The target is the DNA polymerase beta domain protein region from Desulforamulus.

Target sequence: MDQLPVNITQALEAFCQELRLKLPDNIVEMRLFGSVAKGLAAPDSDIDVLIVLKNKNELAKEIILDTQVEINLKYNVFISIVLKSQNEFTYPIFRQSLFFRNLQEEGVRL

Starting nanobody, numbered sequentially along the chain: QVQLQESGGGLVQAGGSLRLSCAASGNSYSLRIMGWYRQAPGKEREFVAAINTNGNTMYADSVKGRFTISRDNAKNTVYLQMNSLKPEDTAVYYCASLSRGYWGQGTQVTVSS

A model of the two together, with the target as the first chain:
């Protein structure tokens, strides 16, 4: 990851750290995908992050949105979230999707 | 800016109950998501519970079924009702604004066997 802009690297580290502090016991995984995961990032590229939760409840969603806004402002980045519950992430229809295939081929565990 | 003042800590026997209060002030954005963390001696601060302005809640697995978080939006006060207390619940309990990562000074809870 030494090829990424520094603000993107700092934002990802801070984002993951904050969410693990605020949502302990609820995060199944987080993965980077899209252009940043492929090493094709420009300074204004979206940072696409998949988050899989044990419980996709309203408060967890609000915490994630609030953290996204704070980190985007602080580091001048564009984090974009795809949010799935653990159940949704394991459904056969989802695992057969092009999105899931691309995620498996190009996604980076965070 | 956010100001948080905890109260209600103390010494209690195992199986007992305590109710913590947190008087909060700040703008409505900073008080949207409020919660409690705790820190035992020699351990990292850990999440206990959170609540938003609509009353949606979330709890650490270790306290589910025993602790209840609530809030009074008119008084800007957040509460933690702690039932069936165990010695491992002994810690300094901190009120927090999760929106900005702001902390109170903490209140000691000690649960004796």
């Amino acid at each position: 990851m030494d090829q990424l802009p520094v603000n993107i690297t700092q934002a990802l580290e801070a984002f993951c750290q904050e969410l693990r502090l605020k949502l302990p016991d609820n995060i199944v995984e987080m993965r980077l995908f899209g252009s940043v995961a492929k090493g094709l990032a420009a300074p204004d590229s979206d940072i696409d992050v998949l988050i899989v939760l044990k419980n996709k409840n309203e408060l967890a969603k609000e915490i994630i949105l609030d953290t996204q806004v704070e980190i985007n402002l602080k580091y001048n980045v564009f984090i974009s979230i795809v949010l799935k519950s653990q159940n949704e992430f394991t459904y056969p229809i989802f695992r057969q999707s092009l999105f899931f295939r691309n995620l498996q081929e190009e996604g980076v565990r965070l | 800016q956010v100001q948080l003042q905890e109260s209600g800590g103390g010494l209690v026997q195992a199986g007992g109950s305590l109710r913590l209060s947190c008087a909060a002030s700040g703008n409505s954005y900073s008080l949207r998501i409020m919660g409690w963390y705790r820190q035992a001696p020699g351990k990292e601060r850990e999440f206990v519970a959170a609540i938003n302005t609509n009353g949606n809640t979330m709890y650490a697995d270790s306290v589910k079924g025993r602790f209840t978080i609530s809030r009074d939006n008119a008084k800007n006060t957040v509460y933690l009702q702690m039932n069936s207390l165990k010695p491992e619940d002994t810690a300094v309990y901190y009120c927090a604004s999760l929106s900005r990562g702001y902390w109170g000074q903490g209140t000691q809870v000690t649960v004796s066997s």

All structures and binding effects described here are computed predictions, not measurements.

Against the starting design, the variant with p.Ser30Ile, p.Asn54Lys and p.Met58Leu wins on predicted affinity. In CDR2, Met58 lies against target Leu23 and Leu59, whereas Leu58 meets Asn57 and Leu59. Binder positions 30 (CDR1) and 54 (CDR2) make no lasting contact before or after. Elsewhere, binder Thr57 gains a backbone hydrogen bond to target Asn57, framework Asp61 gains a salt bridge to target Lys54, and binder Arg100 loses its bridge to target Glu70. No single change can be credited, and all three pass into the incumbent, the best design so far.

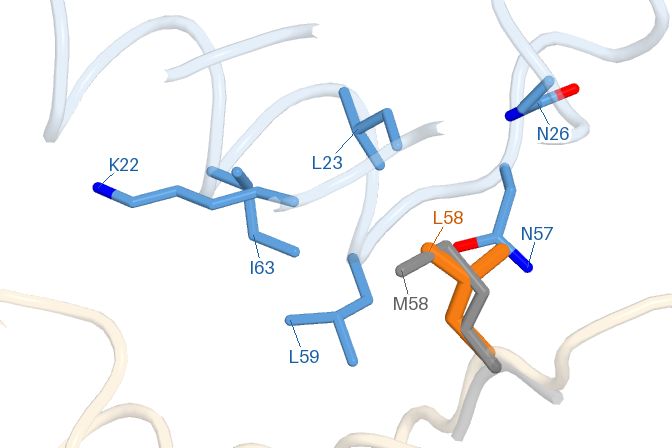
The p.Met58Leu site, with the old side chain gray, the new one orange and target residues, including Leu23, Asn57 and Leu59, blue. In every panel, a dashed line is a polar contact in that particular model; the text follows the consensus of the predictions, so the two can differ.

The next step is p.Arg100Gly in CDR3: predicted binding improves over the incumbent. Arg100 only grazes target Asp66 and Glu70, and glycine makes no stable contact. The contacts do not explain the gain, though a long, poorly engaged side chain may cost more than it contributes. Gly100 is kept.

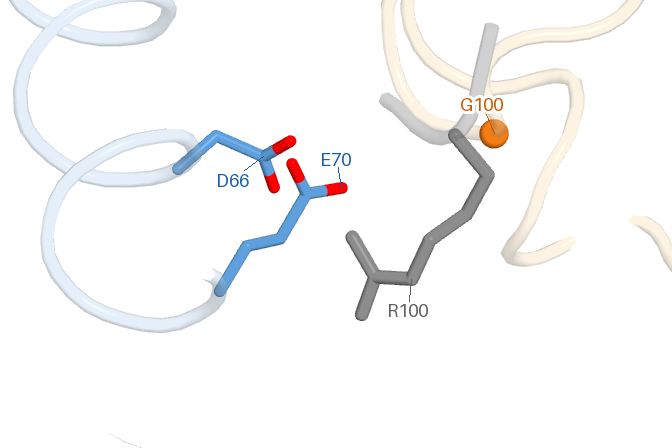
The p.Arg100Gly site beside target Asp66 and Glu70.

With p.Ala50Ser and p.Thr57Ser in CDR2, the modelled association seems to improve. Ala50 brushes target Leu59, and Ser50 brushes Ile63 as well. Binder position 57 retains its backbone hydrogen bond to target Asn57. These small differences offer no clear cause, and both serines are carried forward.

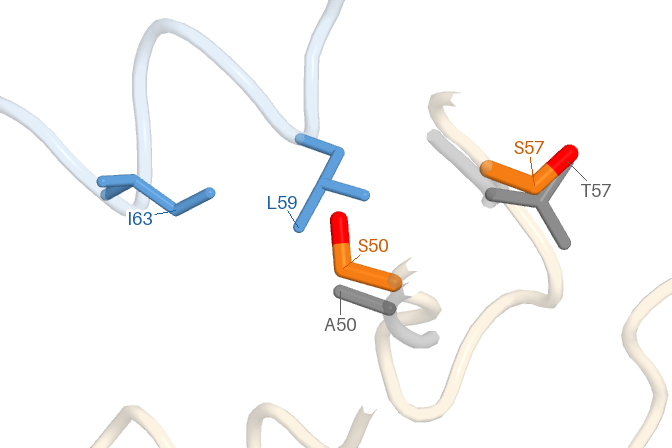
The p.Thr57Ser and p.Ala50Ser sites with target Leu59 and Ile63.

The combination of p.Asn52Ile, p.Ser57Gly and p.Leu98Arg is predicted to be strongly affinity-reducing. No reliable pose emerges. In the incumbent, CDR2 Asn52 rests on target Leu59 and hydrogen-bonds to Glu62, while CDR3 Leu98 lies against target Lys22 and bonds to it through the backbone. Isoleucine cannot form the Glu62 bond, arginine may repel Lys22, and glycine may loosen CDR2, but these effects are not separated.

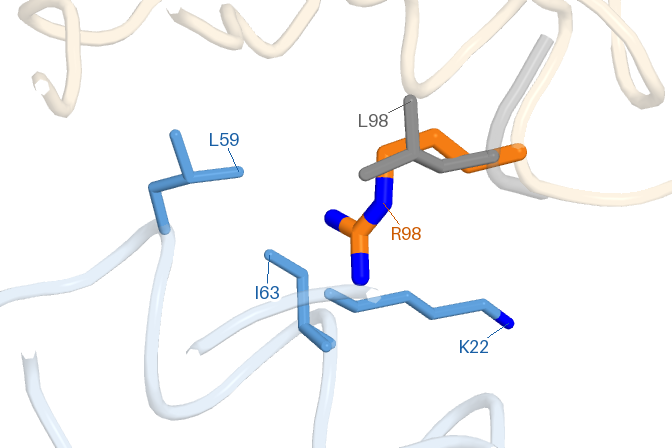
The p.Leu98Arg change overlaid on the incumbent's pose, near target Lys22, Leu59 and Ile63.

Against the incumbent, the p.Arg32Gln, p.Leu58Ile and p.Ser99Ala variant loses heavily on predicted affinity. It cannot be placed with confidence. Neutral glutamine would forfeit the salt bridges from CDR1 Arg32 to target Glu62 and Asp66. Branched differently, isoleucine may fit poorly where Leu58 now meets target Asn55, Leu59 and Ala60. CDR3 Ser99 has only a faint contact with target Asp66 to lose.

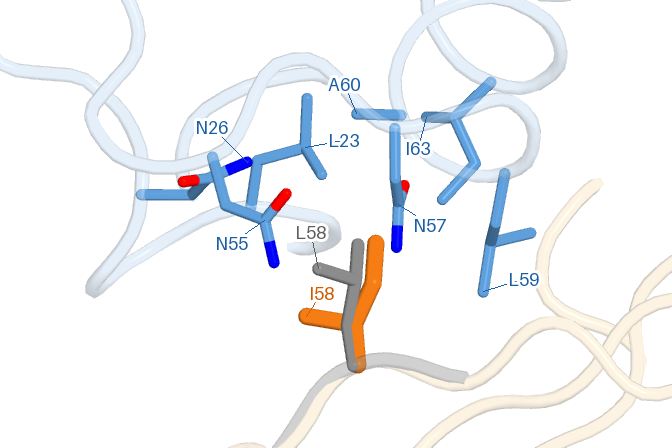
The p.Leu58Ile change on the incumbent's pose, among target Asn55, Leu59 and Ala60.

For p.Arg32Lys, p.Asn56Arg and p.Leu58Gln, computed binding deteriorates sharply versus the incumbent. The variant's pose is unresolved. Binder Asn56 and Leu58 both normally lean on target Leu59, so a charge and a polar amide may suit that surface poorly. Lysine may also fail to span the two target carboxylates that Arg32 engages.

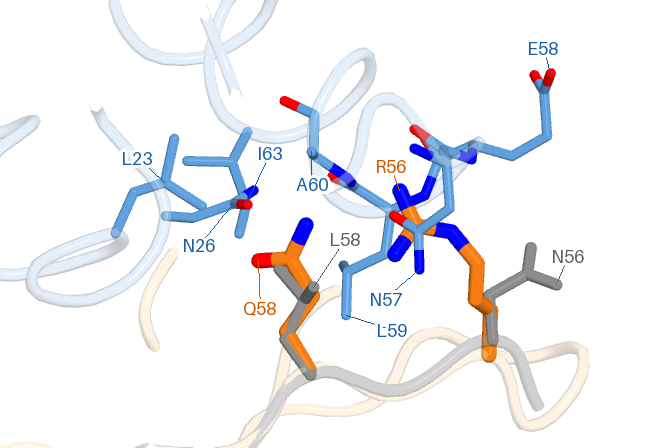
The p.Leu58Gln and p.Asn56Arg changes on the incumbent's pose, near target Asn57, Glu58 and Leu59.

With p.Asn56Gln and p.Ser57Thr, the predicted association seems to hold. Binder residue 56 moves from target Leu59 to Glu58, and residue 57 trades its backbone hydrogen bond for light contact with target Asn57 and Leu59. Binder Ile33 also leaves Leu59. This part of CDR2 appears to tolerate some rearrangement, but the incumbent stays.

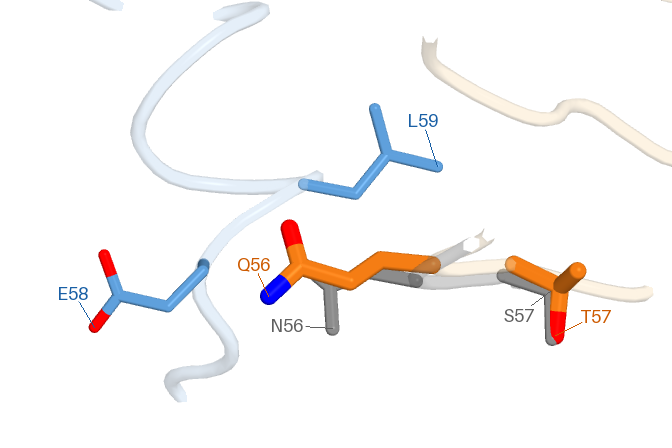
The p.Asn56Gln and p.Ser57Thr sites with target Glu58 and Leu59.

Together, p.Ser50Ile and p.Leu58Met are computed to be strongly affinity-reducing. Ile50 presses on target Leu59 and Ile63, which serine only skims, but Met58 keeps just Leu59 of leucine's partners. Binder Ile33 exchanges target Leu59 for Asp66, Ser57 loses its hydrogen bond, and Asp61 stops resting on target Asp25. Added bulk at position 50 may displace its neighbors, although the methionine could share the blame.

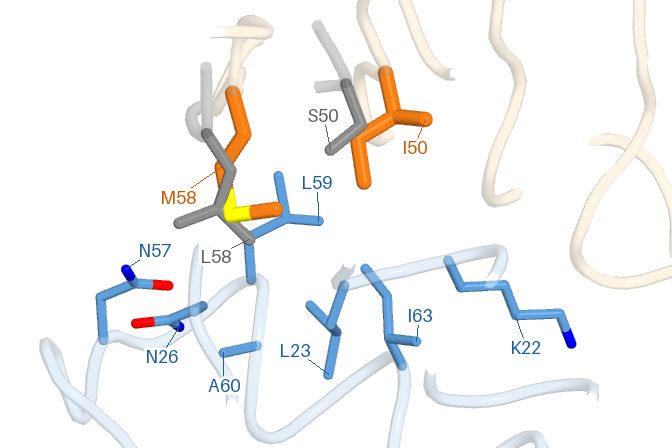
The p.Leu58Met and p.Ser50Ile sites among target Leu59, Ala60 and Ile63.

Against the incumbent, the p.Asn56Val variant ties on predicted affinity. Valine preserves asparagine's contact with target Leu59 and adds Asn57, suggesting that the amide is dispensable here. The change is not adopted.

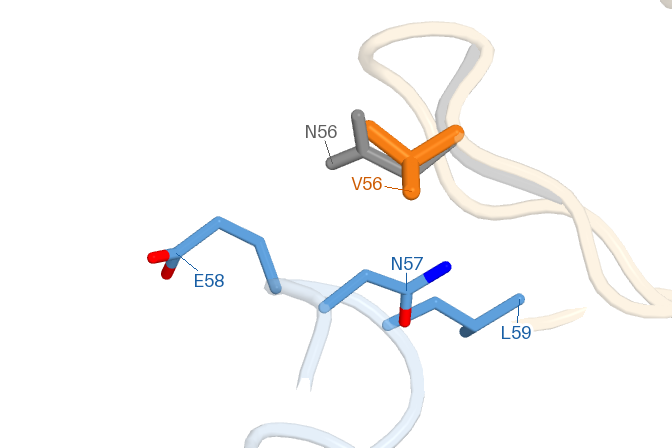
The p.Asn56Val site with target Asn57, Glu58 and Leu59.

The following step pairs p.Ile51Phe with p.Leu98Asp: modelled binding falls far below the incumbent's. The binder adopts a different pose. CDR2 residue 51 grazes target Val69 instead of Leu59, and residue 98 abandons target Lys22 for a backbone hydrogen bond to Gln68. Aspartate thus forms no salt bridge with Lys22, and either change could be responsible for the move.

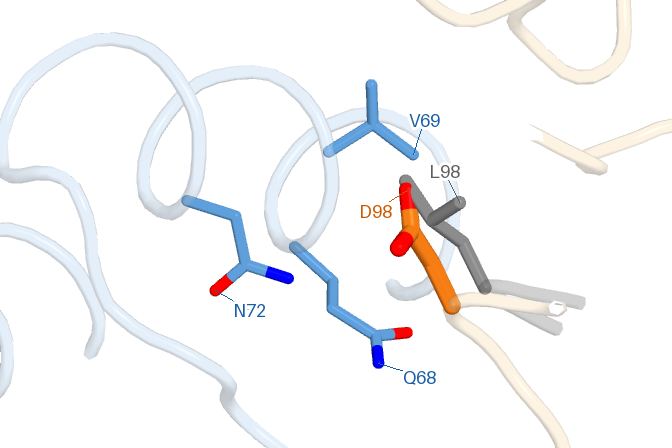
The p.Leu98Asp site with the incumbent overlaid on the new pose, near target Gln68, Val69 and Asn72.

With p.Asn52Ala, p.Asn56Ile and p.Ser99Asp, the predicted association seems to deteriorate greatly. No dependable pose is found. Alanine removes the amide that bonds to target Glu62, and Asp99 would put a like charge near target Asp66. Ile56, beside target Leu59, is a less likely cause, given the tolerance for valine.

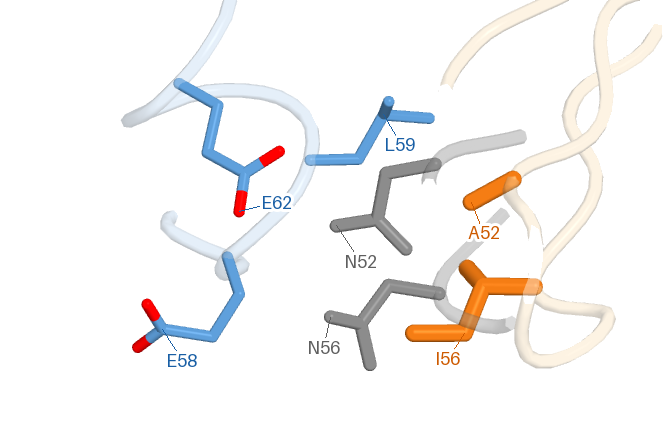
The p.Asn52Ala and p.Asn56Ile sites with target Glu58, Leu59 and Glu62.

The set p.Tyr29Pro, p.Arg32Lys and p.Asn56Gln is modelled as strongly affinity-reducing. Lys32 scarcely reaches target Glu62 and makes neither of arginine's salt bridges, suggesting that positive charge alone is insufficient. Gln56 only skims target Glu58 and Leu59, while binder Ile33 loses Leu59 and Ser57 loses its hydrogen bond. Binder position 29 has no steady contact either way, though proline could distort CDR1.

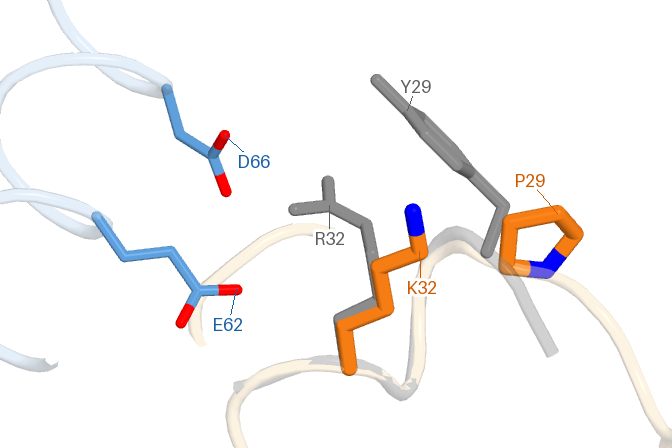
The p.Arg32Lys and p.Tyr29Pro sites with target Glu62 and Asp66.

Against the incumbent, the p.Ile51Tyr, p.Leu58Tyr and p.Ser99Gly variant loses by a wide margin on predicted affinity. Its placement is uncertain. Binder Ile51 and Ser99 contribute little direct contact, whereas Leu58 sits against target Asn55, Leu59 and Ala60. The aromatic rings may crowd CDR2, and glycine may slacken CDR3.

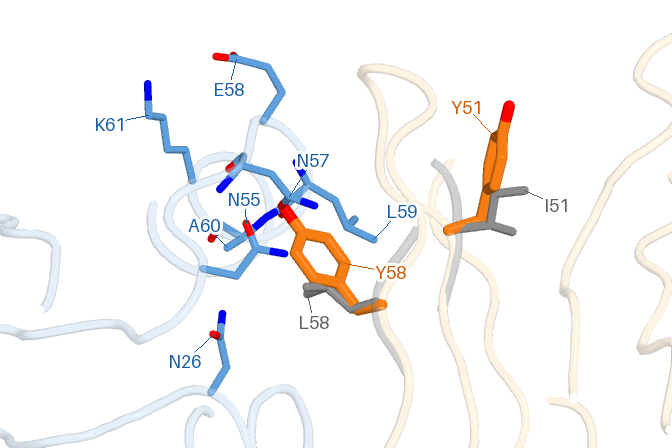
The p.Leu58Tyr and p.Ile51Tyr changes on the incumbent's pose, near target Asn55, Leu59 and Ala60.

For p.Ile51Tyr alone, computed binding deteriorates sharply versus the incumbent. Isoleucine's faint contact with target Leu59 disappears and the pose shifts. Binder Ile33 and Tyr37 lose their packing against target Leu59 and Leu21, respectively, and Ser57 loses its hydrogen bond. Position 51 therefore probably supports the shape of the binding surface.

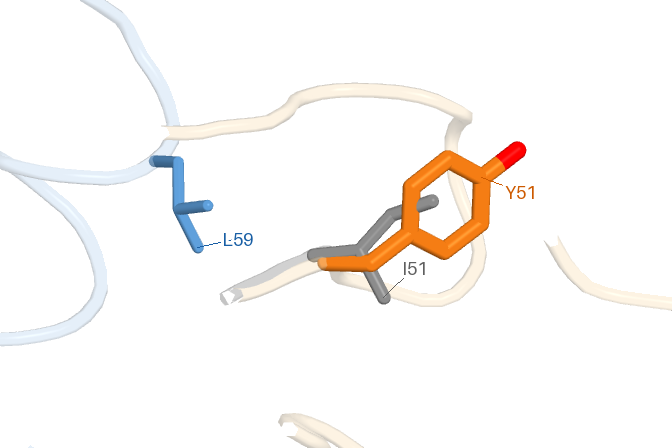
The p.Ile51Tyr site with target Leu59.

With p.Ile33Asp in CDR1, the modelled association seems to weaken drastically. Ile33 nestles against Leu59, Glu62 and Ile63 on a target helix, and the variant has no credible pose. Aspartate likely both removes hydrophobic contact and repels Glu62.

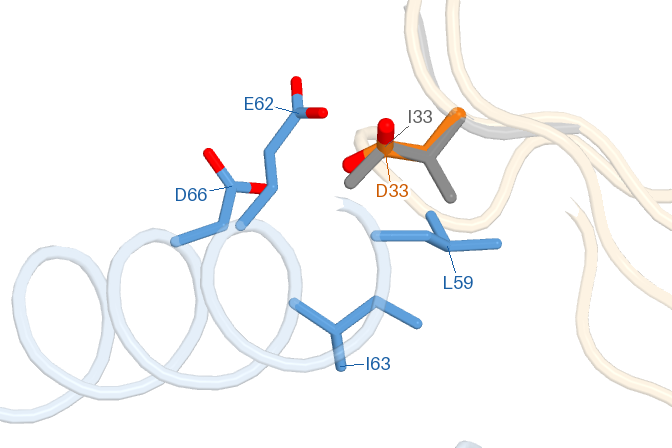
The p.Ile33Asp change on the incumbent's pose, facing target Leu59, Glu62, Ile63 and Asp66.

The change p.Leu58Arg is predicted to be strongly affinity-reducing. No trustworthy complex results. A long, charged side chain probably cannot reproduce leucine's compact fit against target Asn55, Leu59 and Ala60.

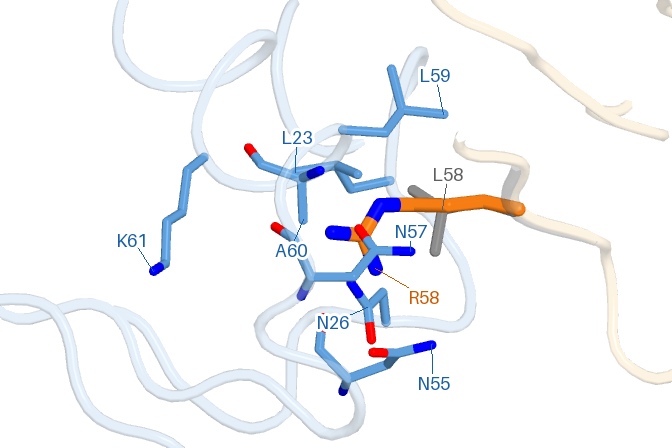
The p.Leu58Arg change on the incumbent's pose, near target Asn55, Leu59, Ala60 and Lys61.

Against the incumbent, the p.Arg32Thr variant loses heavily on predicted affinity. Its pose is undetermined. Short, neutral threonine cannot form salt bridges with target Glu62 and Asp66, which suggests that those bridges anchor the binder.

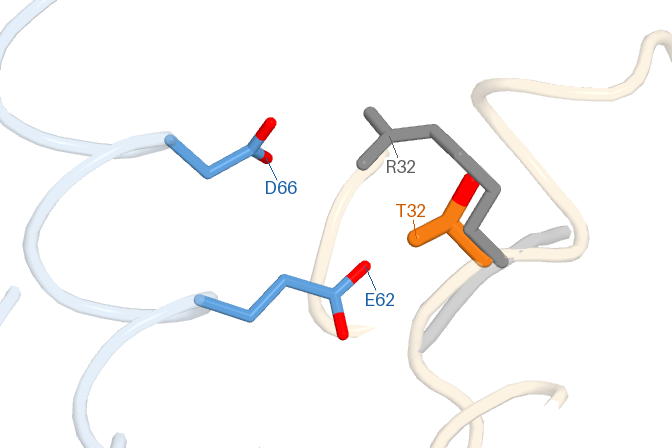
The p.Arg32Thr change on the incumbent's pose, beside target Glu62 and Asp66.

The best design overall comes from the third step and carries p.Ser30Ile, p.Ala50Ser, p.Asn54Lys, p.Thr57Ser, p.Met58Leu and p.Arg100Gly. It is predicted to bind far better than the start, with a confidently modelled interface.

Final sequence: QVQLQESGGGLVQAGGSLRLSCAASGNSYILRIMGWYRQAPGKEREFVASINTKGNSLYADSVKGRFTISRDNAKNTVYLQMNSLKPEDTAVYYCASLSGGYWGQGTQVTVSS

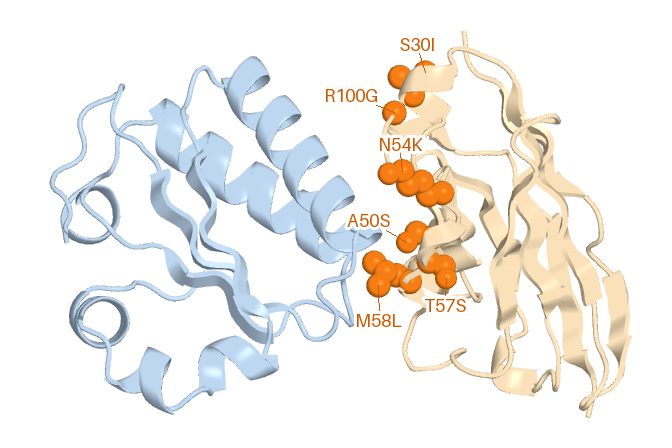
The whole final complex, with the target pale blue, the binder pale orange and side chains that differ from the start as orange spheres.

The predictions favor a binder that covers target Leu59 and its neighbors with aliphatic side chains, Ile33 and Leu58, and meets the acidic side of the same helix with Arg32, which bridges Glu62 and Asp66. Binder Asn52 adds a hydrogen bond to target Glu62 and Leu98 holds target Lys22, although neither is changed in isolation. The Ser57 backbone bonds to target Asn57. Framework Tyr37 and Phe47, never varied, set aromatic rings against target Leu21 and Pro24, and Asp61 pairs with target Lys54 despite lying near target Asp25.

Binder position 56 accepts asparagine, valine or, alongside Thr57, glutamine. Glycine is preferred to arginine at 100, and a small residue appears safer at 50. The predictions disfavor aspartate at 33, arginine at 58, any tested replacement of Arg32, and an aromatic ring at 51, where even a residue with little target contact can unsettle the pose.